Swaps in a minibinder against a glutaredoxin domain

The target is a glutaredoxin domain-containing protein from Suessiales.

Target sequence: MACVAAMLRVPQRIGAQRVFGRTPAPRFCTSSLPVVEKATSLIKDHGCVIFSKSTCPFCALAKTAIQDDLGAKCHVLELDRDLDFKDMDTLQNHFLSTTGARSVPRVFIGGKFVGGGSEVSELHSSGQLKGMLEKVGAL

Starting binder: SDDDDISEEYMKELRKMIREALRPMAKKHPDLFRRYMRRRFRRRFRRRRRRRNDDDFIDEAVDVFADMMMPEARTMLRRGATIEEIAQWVKDAG

Computed backbone of the complex, before any changes:
Amino acid sequence: MACVAAMLRVPQRIGAQRVFGRTPAPRFCTSSLPVVEKATSLIKDHGCVIFSKSTCPFCALAKTAIQDDLGAKCHVLELDRDLDFKDMDTLQNHFLSTTGARSVPRVFIGGKFVGGGSEVSELHSSGQLKGMLEKVGAL
Amino acid sequence: SDDDDISEEYMKELRKMIREALRPMAKKHPDLFRRYMRRRFRRRFRRRRRRRNDDDFIDEAVDVFADMMMPEARTMLRRGATIEEIAQWVKDAG
Repeated sequence: MACVAAMLRVPQRIGAQRVFGRTPAPRFCTSSLPVVEKATSLIKDHGCVIFSKSTCPFCALAKTAIQDDLGAKCHVLELDRDLDFKDMDTLQNHFLSTTGARSVPRVFIGGKFVGGGSEVSELHSSGQLKGMLEKVGAL
Repeated sequence: SDDDDISEEYMKELRKMIREALRPMAKKHPDLFRRYMRRRFRRRFRRRRRRRNDDDFIDEAVDVFADMMMPEARTMLRRGATIEEIAQWVKDAG
């Protein structure tokens, strides 16, 4: 089912004391914002995706576990290098809505959110991370 | 001035809170933190006997991670985040 949003300014009737000069389109219906569509495509198209900031220590821990220790194929999007501030803020708000937190890392395996740095570290220490990455062809 | 007082003492308190939020994770996953630290600080790690005391290593790792997180924590504070919100952000990132 396609959800259509009118992103243009809509003329408003003024003569009846309407205080809404514009009616914004419902943005929560579909995220038509390019950065959210990009992130959604990455999550669907790759067996492993890390949304990261290049200066974030927990992001570095997630990369160490997934890429260095296990040698897995994992796509990394560096929010602080690959996006401008507005797109970065938009994407982090999207993750607040869909994963429960704005913070990075946001790690997805097989299209599913698996957690941040602590969760990835725990999956790694227990040996489960390797099997999850094998199942999606990232190993 | 008022800005200087808030910035200095408040940032020190914030850094202490961030360190305390990081310590449980560093204690829970010491090999992962050690591997990161060894790669990042290879020369320093080699010339020191950091492997003799896990508590000493934990403190060093937590200091490094807290320093790396302070710039974003400062930005959050300037945008109106509370100390509790920043502590939760550290937990959510870990």

The structures and binding effects described here are a prediction model's presumably sensible guesses, and none has been measured.

What happens with K12A, F33Y and Y36N, when the binder's Lys12 has no steady contact, Phe33 rests on target Leu61, and Tyr36 lies against target Ala60 and Leu61? These swaps are expected to help greatly, and the variant becomes the parent sequence, on which further swaps are made. Tyr33 stays on Leu61, while Asn36 hydrogen bonds to the Leu61 backbone and to target Thr64. A short polar side chain may suit this target helix better than a ring, though no swap can be credited alone.

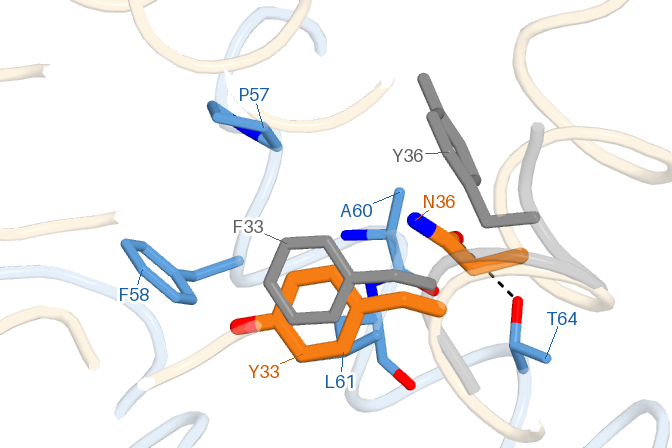
Y36N and F33Y near target Ala60, Leu61 and Thr64, with old side chains gray, new ones orange and target residues blue. The close-ups each come from a single predicted structure, whose polar contacts are dashed; the text follows the consensus of the predictions, so the two can differ.

How do L32Y and F41L fare, given that binder Leu32 nestles among target Leu61, Thr64, Ala65, Ser121 and His124, and binder Phe41 covers target Pro57 and Ala60? They are expected to hurt badly, and the parent sequence stays. The binder cannot be placed reliably, so its new contacts are unknown. Tyrosine may be too large for the space between the target's helices.

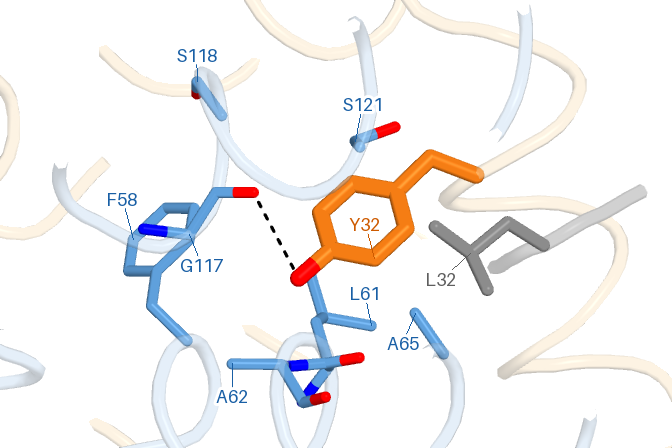
L32Y among target Leu61, Ala65 and Ser121.

What about H29L, R40H and D92V? In the binder, His29 hydrogen bonds to target Glu122 and Ser125, Arg40 bonds with target Gln67 and Asp68, and Asp92 meets target Ala101 and Arg106. Together the swaps are expected to hurt severely. No trustworthy arrangement emerges, perhaps because leucine cannot supply histidine's hydrogen bonds and histidine lacks arginine's reach and dependable charge.

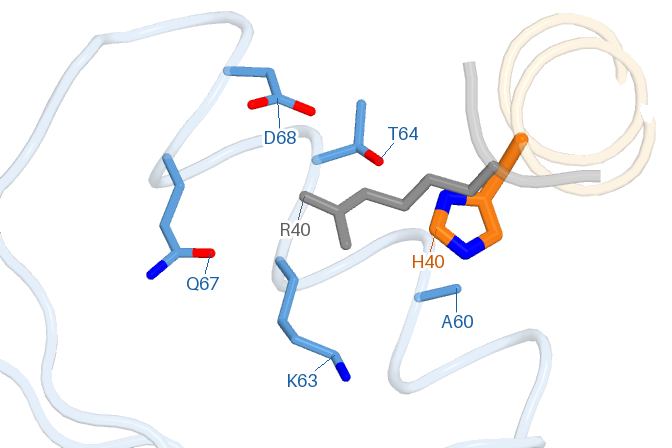
R40H beside target Lys63, Gln67 and Asp68.

What follows from L22M and A93L, where both binder residues touch target Phe58 and Ala93 bonds backbone to backbone with target Gly117? The pair is expected to hurt. Both new side chains still reach Phe58, and Leu93 adds target Ser103, but the Gly117 bond is lost. Extra bulk may disturb how the binder's tail sits.

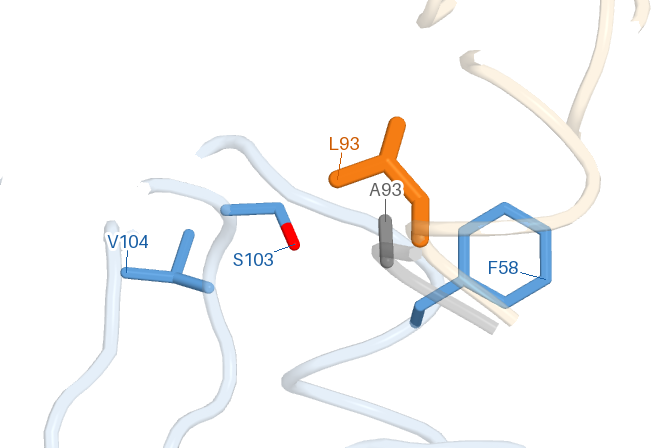
A93L with target Phe58, Ser103 and Val104.

How does the binder take Y33N, D92E and A93E? Its Tyr33 leans on target Leu61, Asp92 meets target Ala101 and Arg106, and Ala93 sits at target Phe58 and Gly117. This variant is expected to hurt a great deal. The binder shifts, Asn33 loses steady contact, Glu92 moves to target Ser103, and Glu93 only grazes the surface. Removing a ring from Leu61 and bringing a charge near Phe58 probably both work against this nonpolar patch.

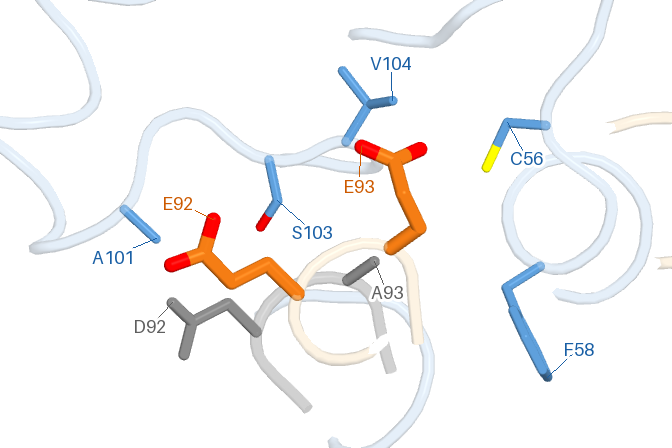
A93E and D92E near target Phe58, Ala101 and Ser103.

What do K28R, R40E and M69L do? Binder Lys28 pairs with target Glu122, Arg40 with target Asp68, and Met69 lies over target Pro57 and Phe58. They are expected to hurt considerably. Arg28 and Leu69 keep those partners, but Glu40 merely brushes target Ala60, and binder Phe41 loses its contacts. The charge reversal beside Asp68 is the likeliest cause, although it is not tried alone.

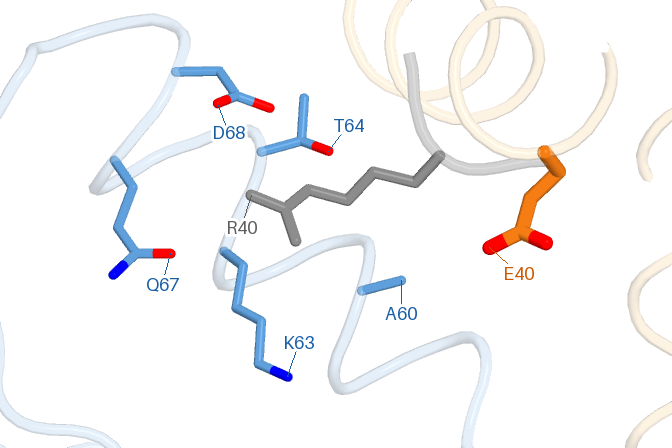
R40E near target Ala60, Gln67 and Asp68.

And L32I with M68F, where binder Leu32 spans from target Leu61, Thr64 and Ala65 to Ser121 and His124, and binder Met68 touches target Thr55 and Pro57? These are expected to hurt. Ile32 no longer reaches Ser121 or His124, and although Phe68 adds target Cys56, binder Ala93 loses its bond to target Gly117. Isoleucine branches closer to the backbone and may bridge the target's helices less well, or the new ring may nudge the binder aside.

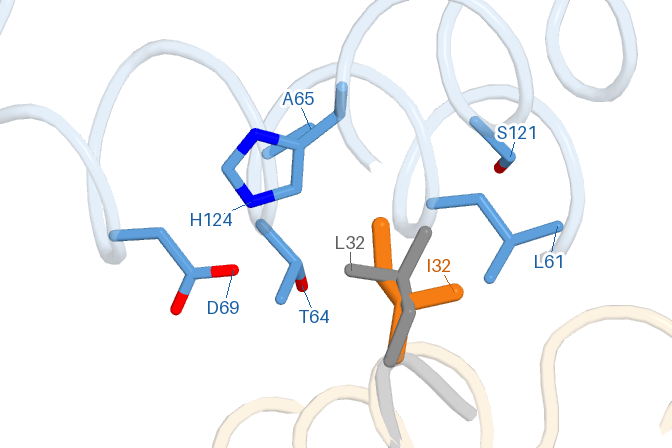
L32I among target Leu61, Thr64, Ala65, Ser121 and His124.

What comes of F65L and M68A, with binder Phe65 resting on target Pro57 and Phe58, and binder Met68 on target Thr55 and Pro57? Shrinking both is expected to hurt sharply. Each new side chain retains only Pro57, which suggests that this part of the target needs fuller nonpolar cover.

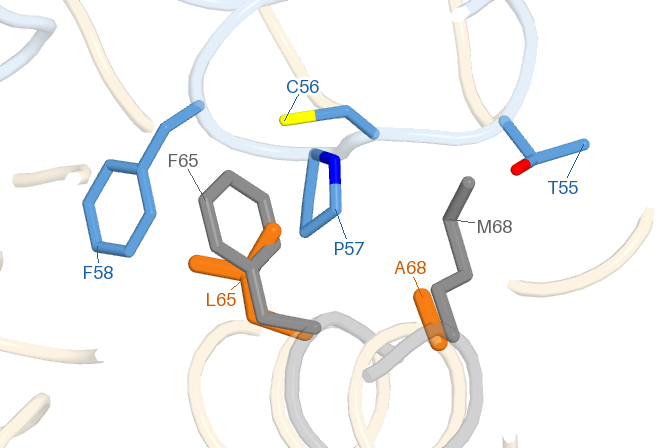
M68A and F65L beside target Thr55, Pro57 and Phe58.

Where do K28E and G94L lead? Binder Lys28 forms a salt bridge with target Glu122, and binder Gly94 bonds to the backbones of target Gly117 and Ser118. The combination is expected to hurt greatly, and no reliable placement is found. Glu28 would plausibly repel Glu122, while leucine may crowd a spot where glycine lets the backbones approach closely.

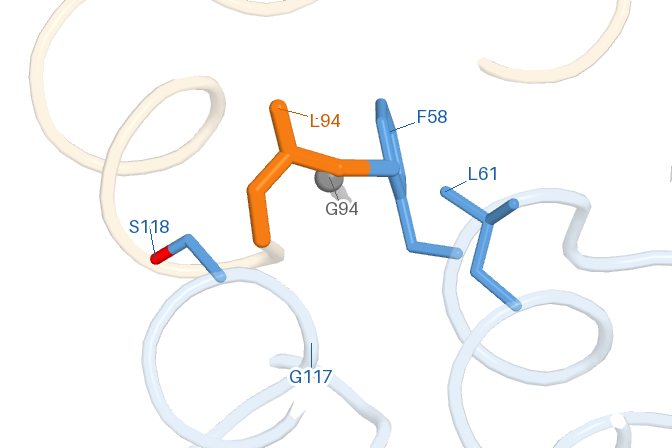
G94L near target Phe58, Gly117 and Ser118.

What if K28E, at the salt bridge to target Glu122, comes instead with R35Y, at the binder's salt bridge to target Asp69? This too is expected to hurt badly. Glu28 finds no steady partner, and Tyr35 offers Asp69 a hydrogen bond without a charge. These acidic target residues seem to prefer positive partners.

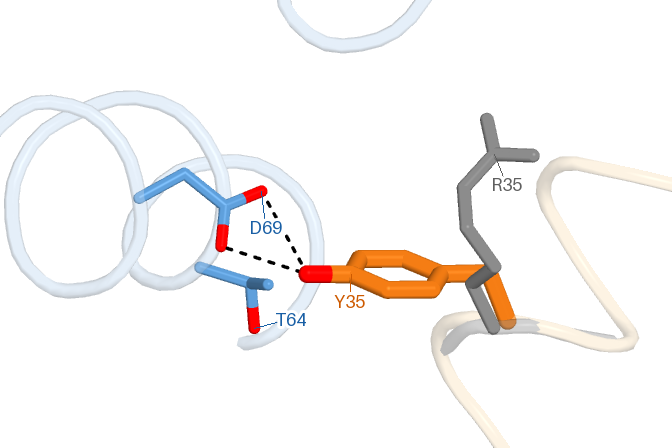
R35Y near target Thr64 and Asp69, with the old binder laid onto the new pose.

How do F41M and M68K turn out, when binder Phe41 touches target Pro57 and Ala60, and binder Met68 touches target Thr55 and Pro57? They are expected to hurt severely. Met41 makes no lasting contact, and Lys68 keeps only Pro57. Losing the ring and setting a charge beside a nonpolar proline could both contribute.

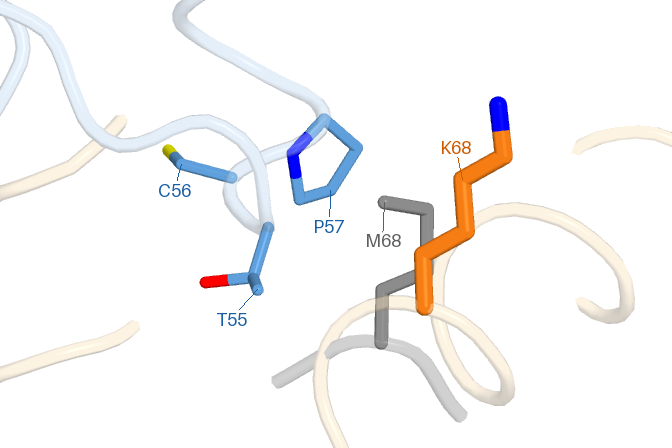
M68K with target Thr55, Cys56 and Pro57.

What is the effect of L22Q, M68Q and A93G? Binder Leu22 and Ala93 touch target Phe58, and binder Met68 touches target Thr55 and Pro57. The set is expected to hurt. Gln22 stays on Phe58 and Gln68 on Pro57, while Gly93 leaves Phe58 and bonds to target Gly117 and Ser118, which binder Gly94 lets go. Thinner nonpolar cover around Phe58 is a plausible reason.

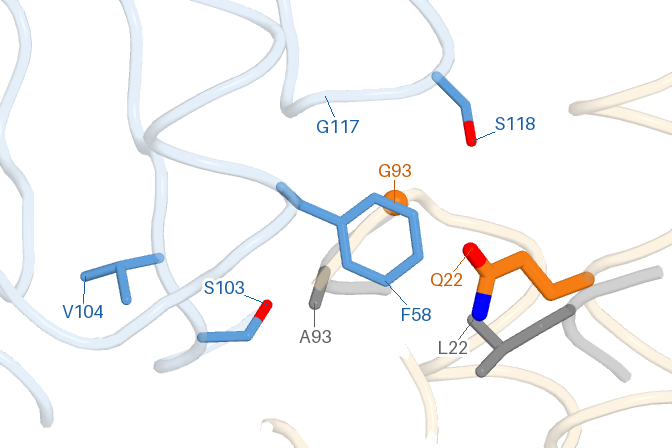
A93G and L22Q near target Phe58, Gly117 and Ser118.

What about L22I and K28R, at the binder's contacts with target Phe58 and Glu122 respectively? They are expected to help, and this variant becomes the parent sequence. Ile22 and Arg28 keep the same partners, while binder Glu72 gains a salt bridge to target Lys53 and binder Trp89 a backbone hydrogen bond to target Ser103. Keeping the chemistry while altering the shape may let the binder settle better, but the two swaps cannot be separated.

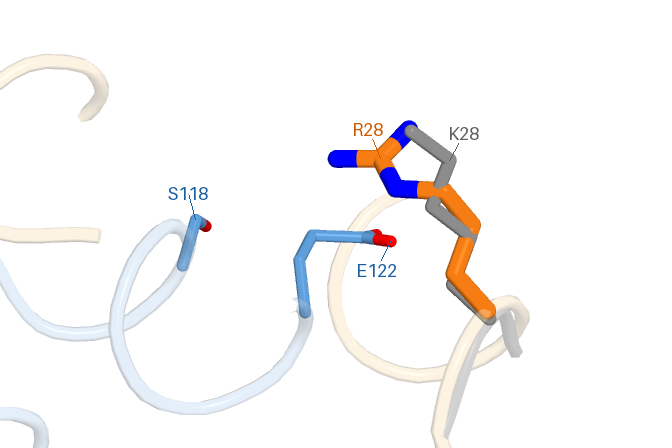
K28R beside target Ser118 and Glu122.

How does the new parent sequence respond to A26V and F41Y, where its Ala26 has no steady contact and its Phe41 covers target Pro57 and Ala60? Little change is expected, and the swaps are not kept. Val26 stays off the target and Tyr41 holds the same contacts, suggesting that either aromatic ring serves.

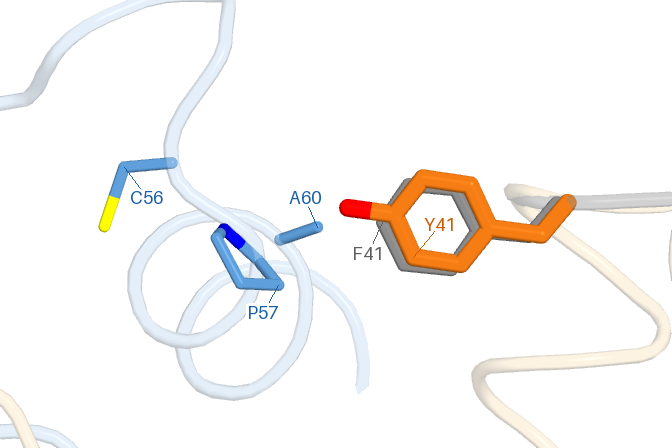
F41Y with target Cys56, Pro57 and Ala60.

What do R19K and R51G do, at binder helix and loop positions without steady target partners? Predicted binding stays about level, and the parent sequence stands. Neither replacement engages the target, which probably explains the result.

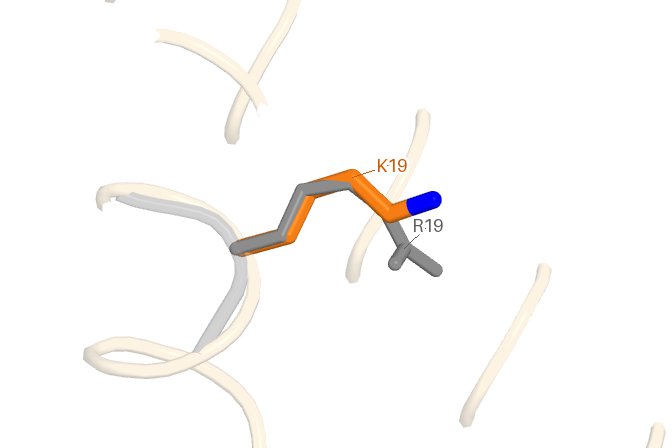
R19K, with no target residue close enough to draw.

And R50A with E85D, where binder Arg50 in a loop and Glu85 in the last helix also lack lasting target contacts? They are expected neither to help nor to hurt, and are left behind. Ala50 and Asp85 gain no partners, so the interface presumably feels little difference.

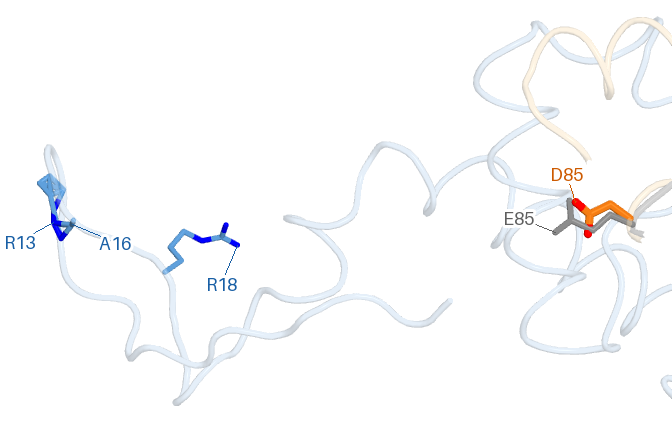
E85D with target Arg13, Ala16 and Arg18.

What happens with F65M, W89Q and A93L? Binder Phe65 covers target Pro57, Phe58 and Leu61, Trp89 lies on target Ser103, and Ala93 meets target Phe58 and Gly117. The variant is expected to hurt greatly. Met65 loses Leu61 and Gln89 only skims Ser103. Leu93 gains contacts, including target Val104, but binder Asp92 loses its partners and binder Gly94 its bond to Gly117. The missing rings and a disturbed tail may outweigh what leucine adds.

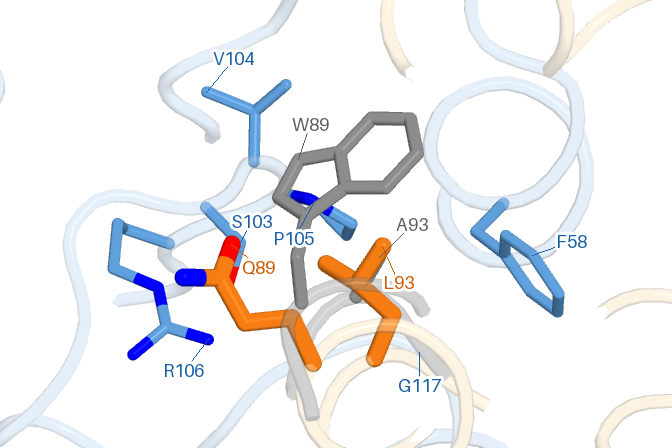
A93L and W89Q near target Phe58, Ser103, Val104 and Gly117.

How do D4R and R42P fare, when neither binder Asp4 in a loop nor Arg42 in the second helix steadily touches the target? Binding is expected to stay much the same, so the parent sequence is retained. Neither new residue makes steady contact. Binder Arg40 leaves target Lys63 and Gln67 while binder Arg39 pairs with target Asp68, changes that may offset each other. Proline often disrupts helices, and the contacts do not explain why it is tolerated here.

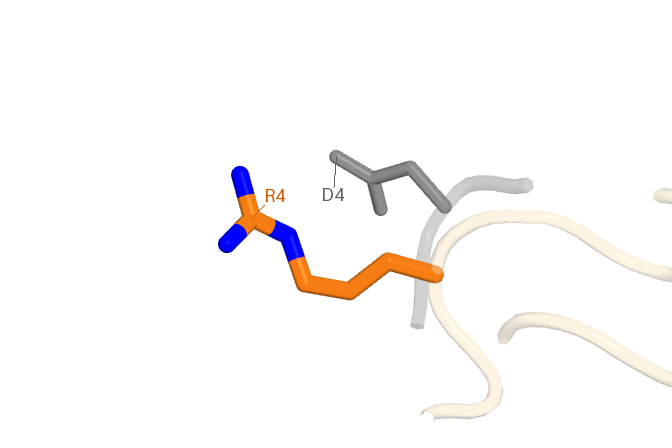
D4R, with no target residue near enough to show.

Which design comes out best overall? It carries K12A, F33Y and Y36N along with L22I and K28R, which together are expected to help greatly relative to the start, and its interface is predicted with confidence.

Final binder: SDDDDISEEYMAELRKMIREAIRPMAKRHPDLYRRNMRRRFRRRFRRRRRRRNDDDFIDEAVDVFADMMMPEARTMLRRGATIEEIAQWVKDAG

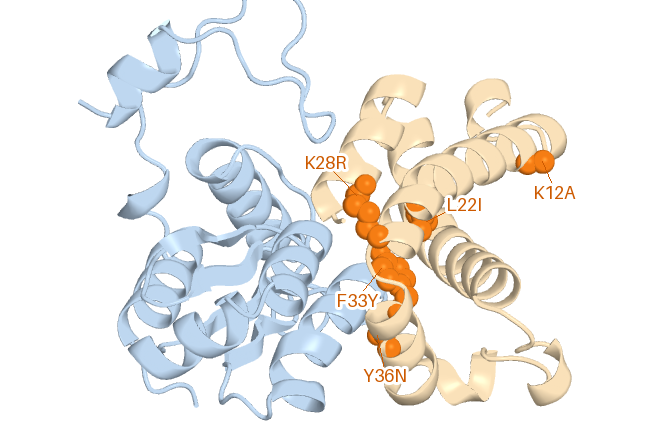
The whole final complex, with the target pale blue, the binder pale orange and side chains that differ from the start as orange spheres.

So what does this target want from a binder? The predictions favor generous nonpolar cover over target Pro57, Phe58 and Leu61. The binder supplies it with Ile22, methionines at 25, 68 and 69, and aromatic rings at 33, 41 and 65, with phenylalanine or tyrosine serving at 41. They also favor leucine at binder position 32, between the target's helices, and asparagine at 36 to hydrogen bond with target Thr64.

Around that patch, the predictions favor complementary polar partners: binder Arg28, Arg35 and Arg40 facing target Glu122, Asp69 and Asp68, binder His29 bonding to target Glu122 and Ser125, and binder Glu72 facing target Lys53. At the binder's tail they favor Trp89 on target Ser103, with small Ala93 and Gly94 against the backbone of target Gly117 and Ser118.

They disfavor acidic residues at binder positions 28 and 40, bulk or charge at 93, bulk at 94, a different shape at 32, and smaller or polar replacements over the nonpolar patch. Because every variant combines swaps, these preferences for single positions remain inferences.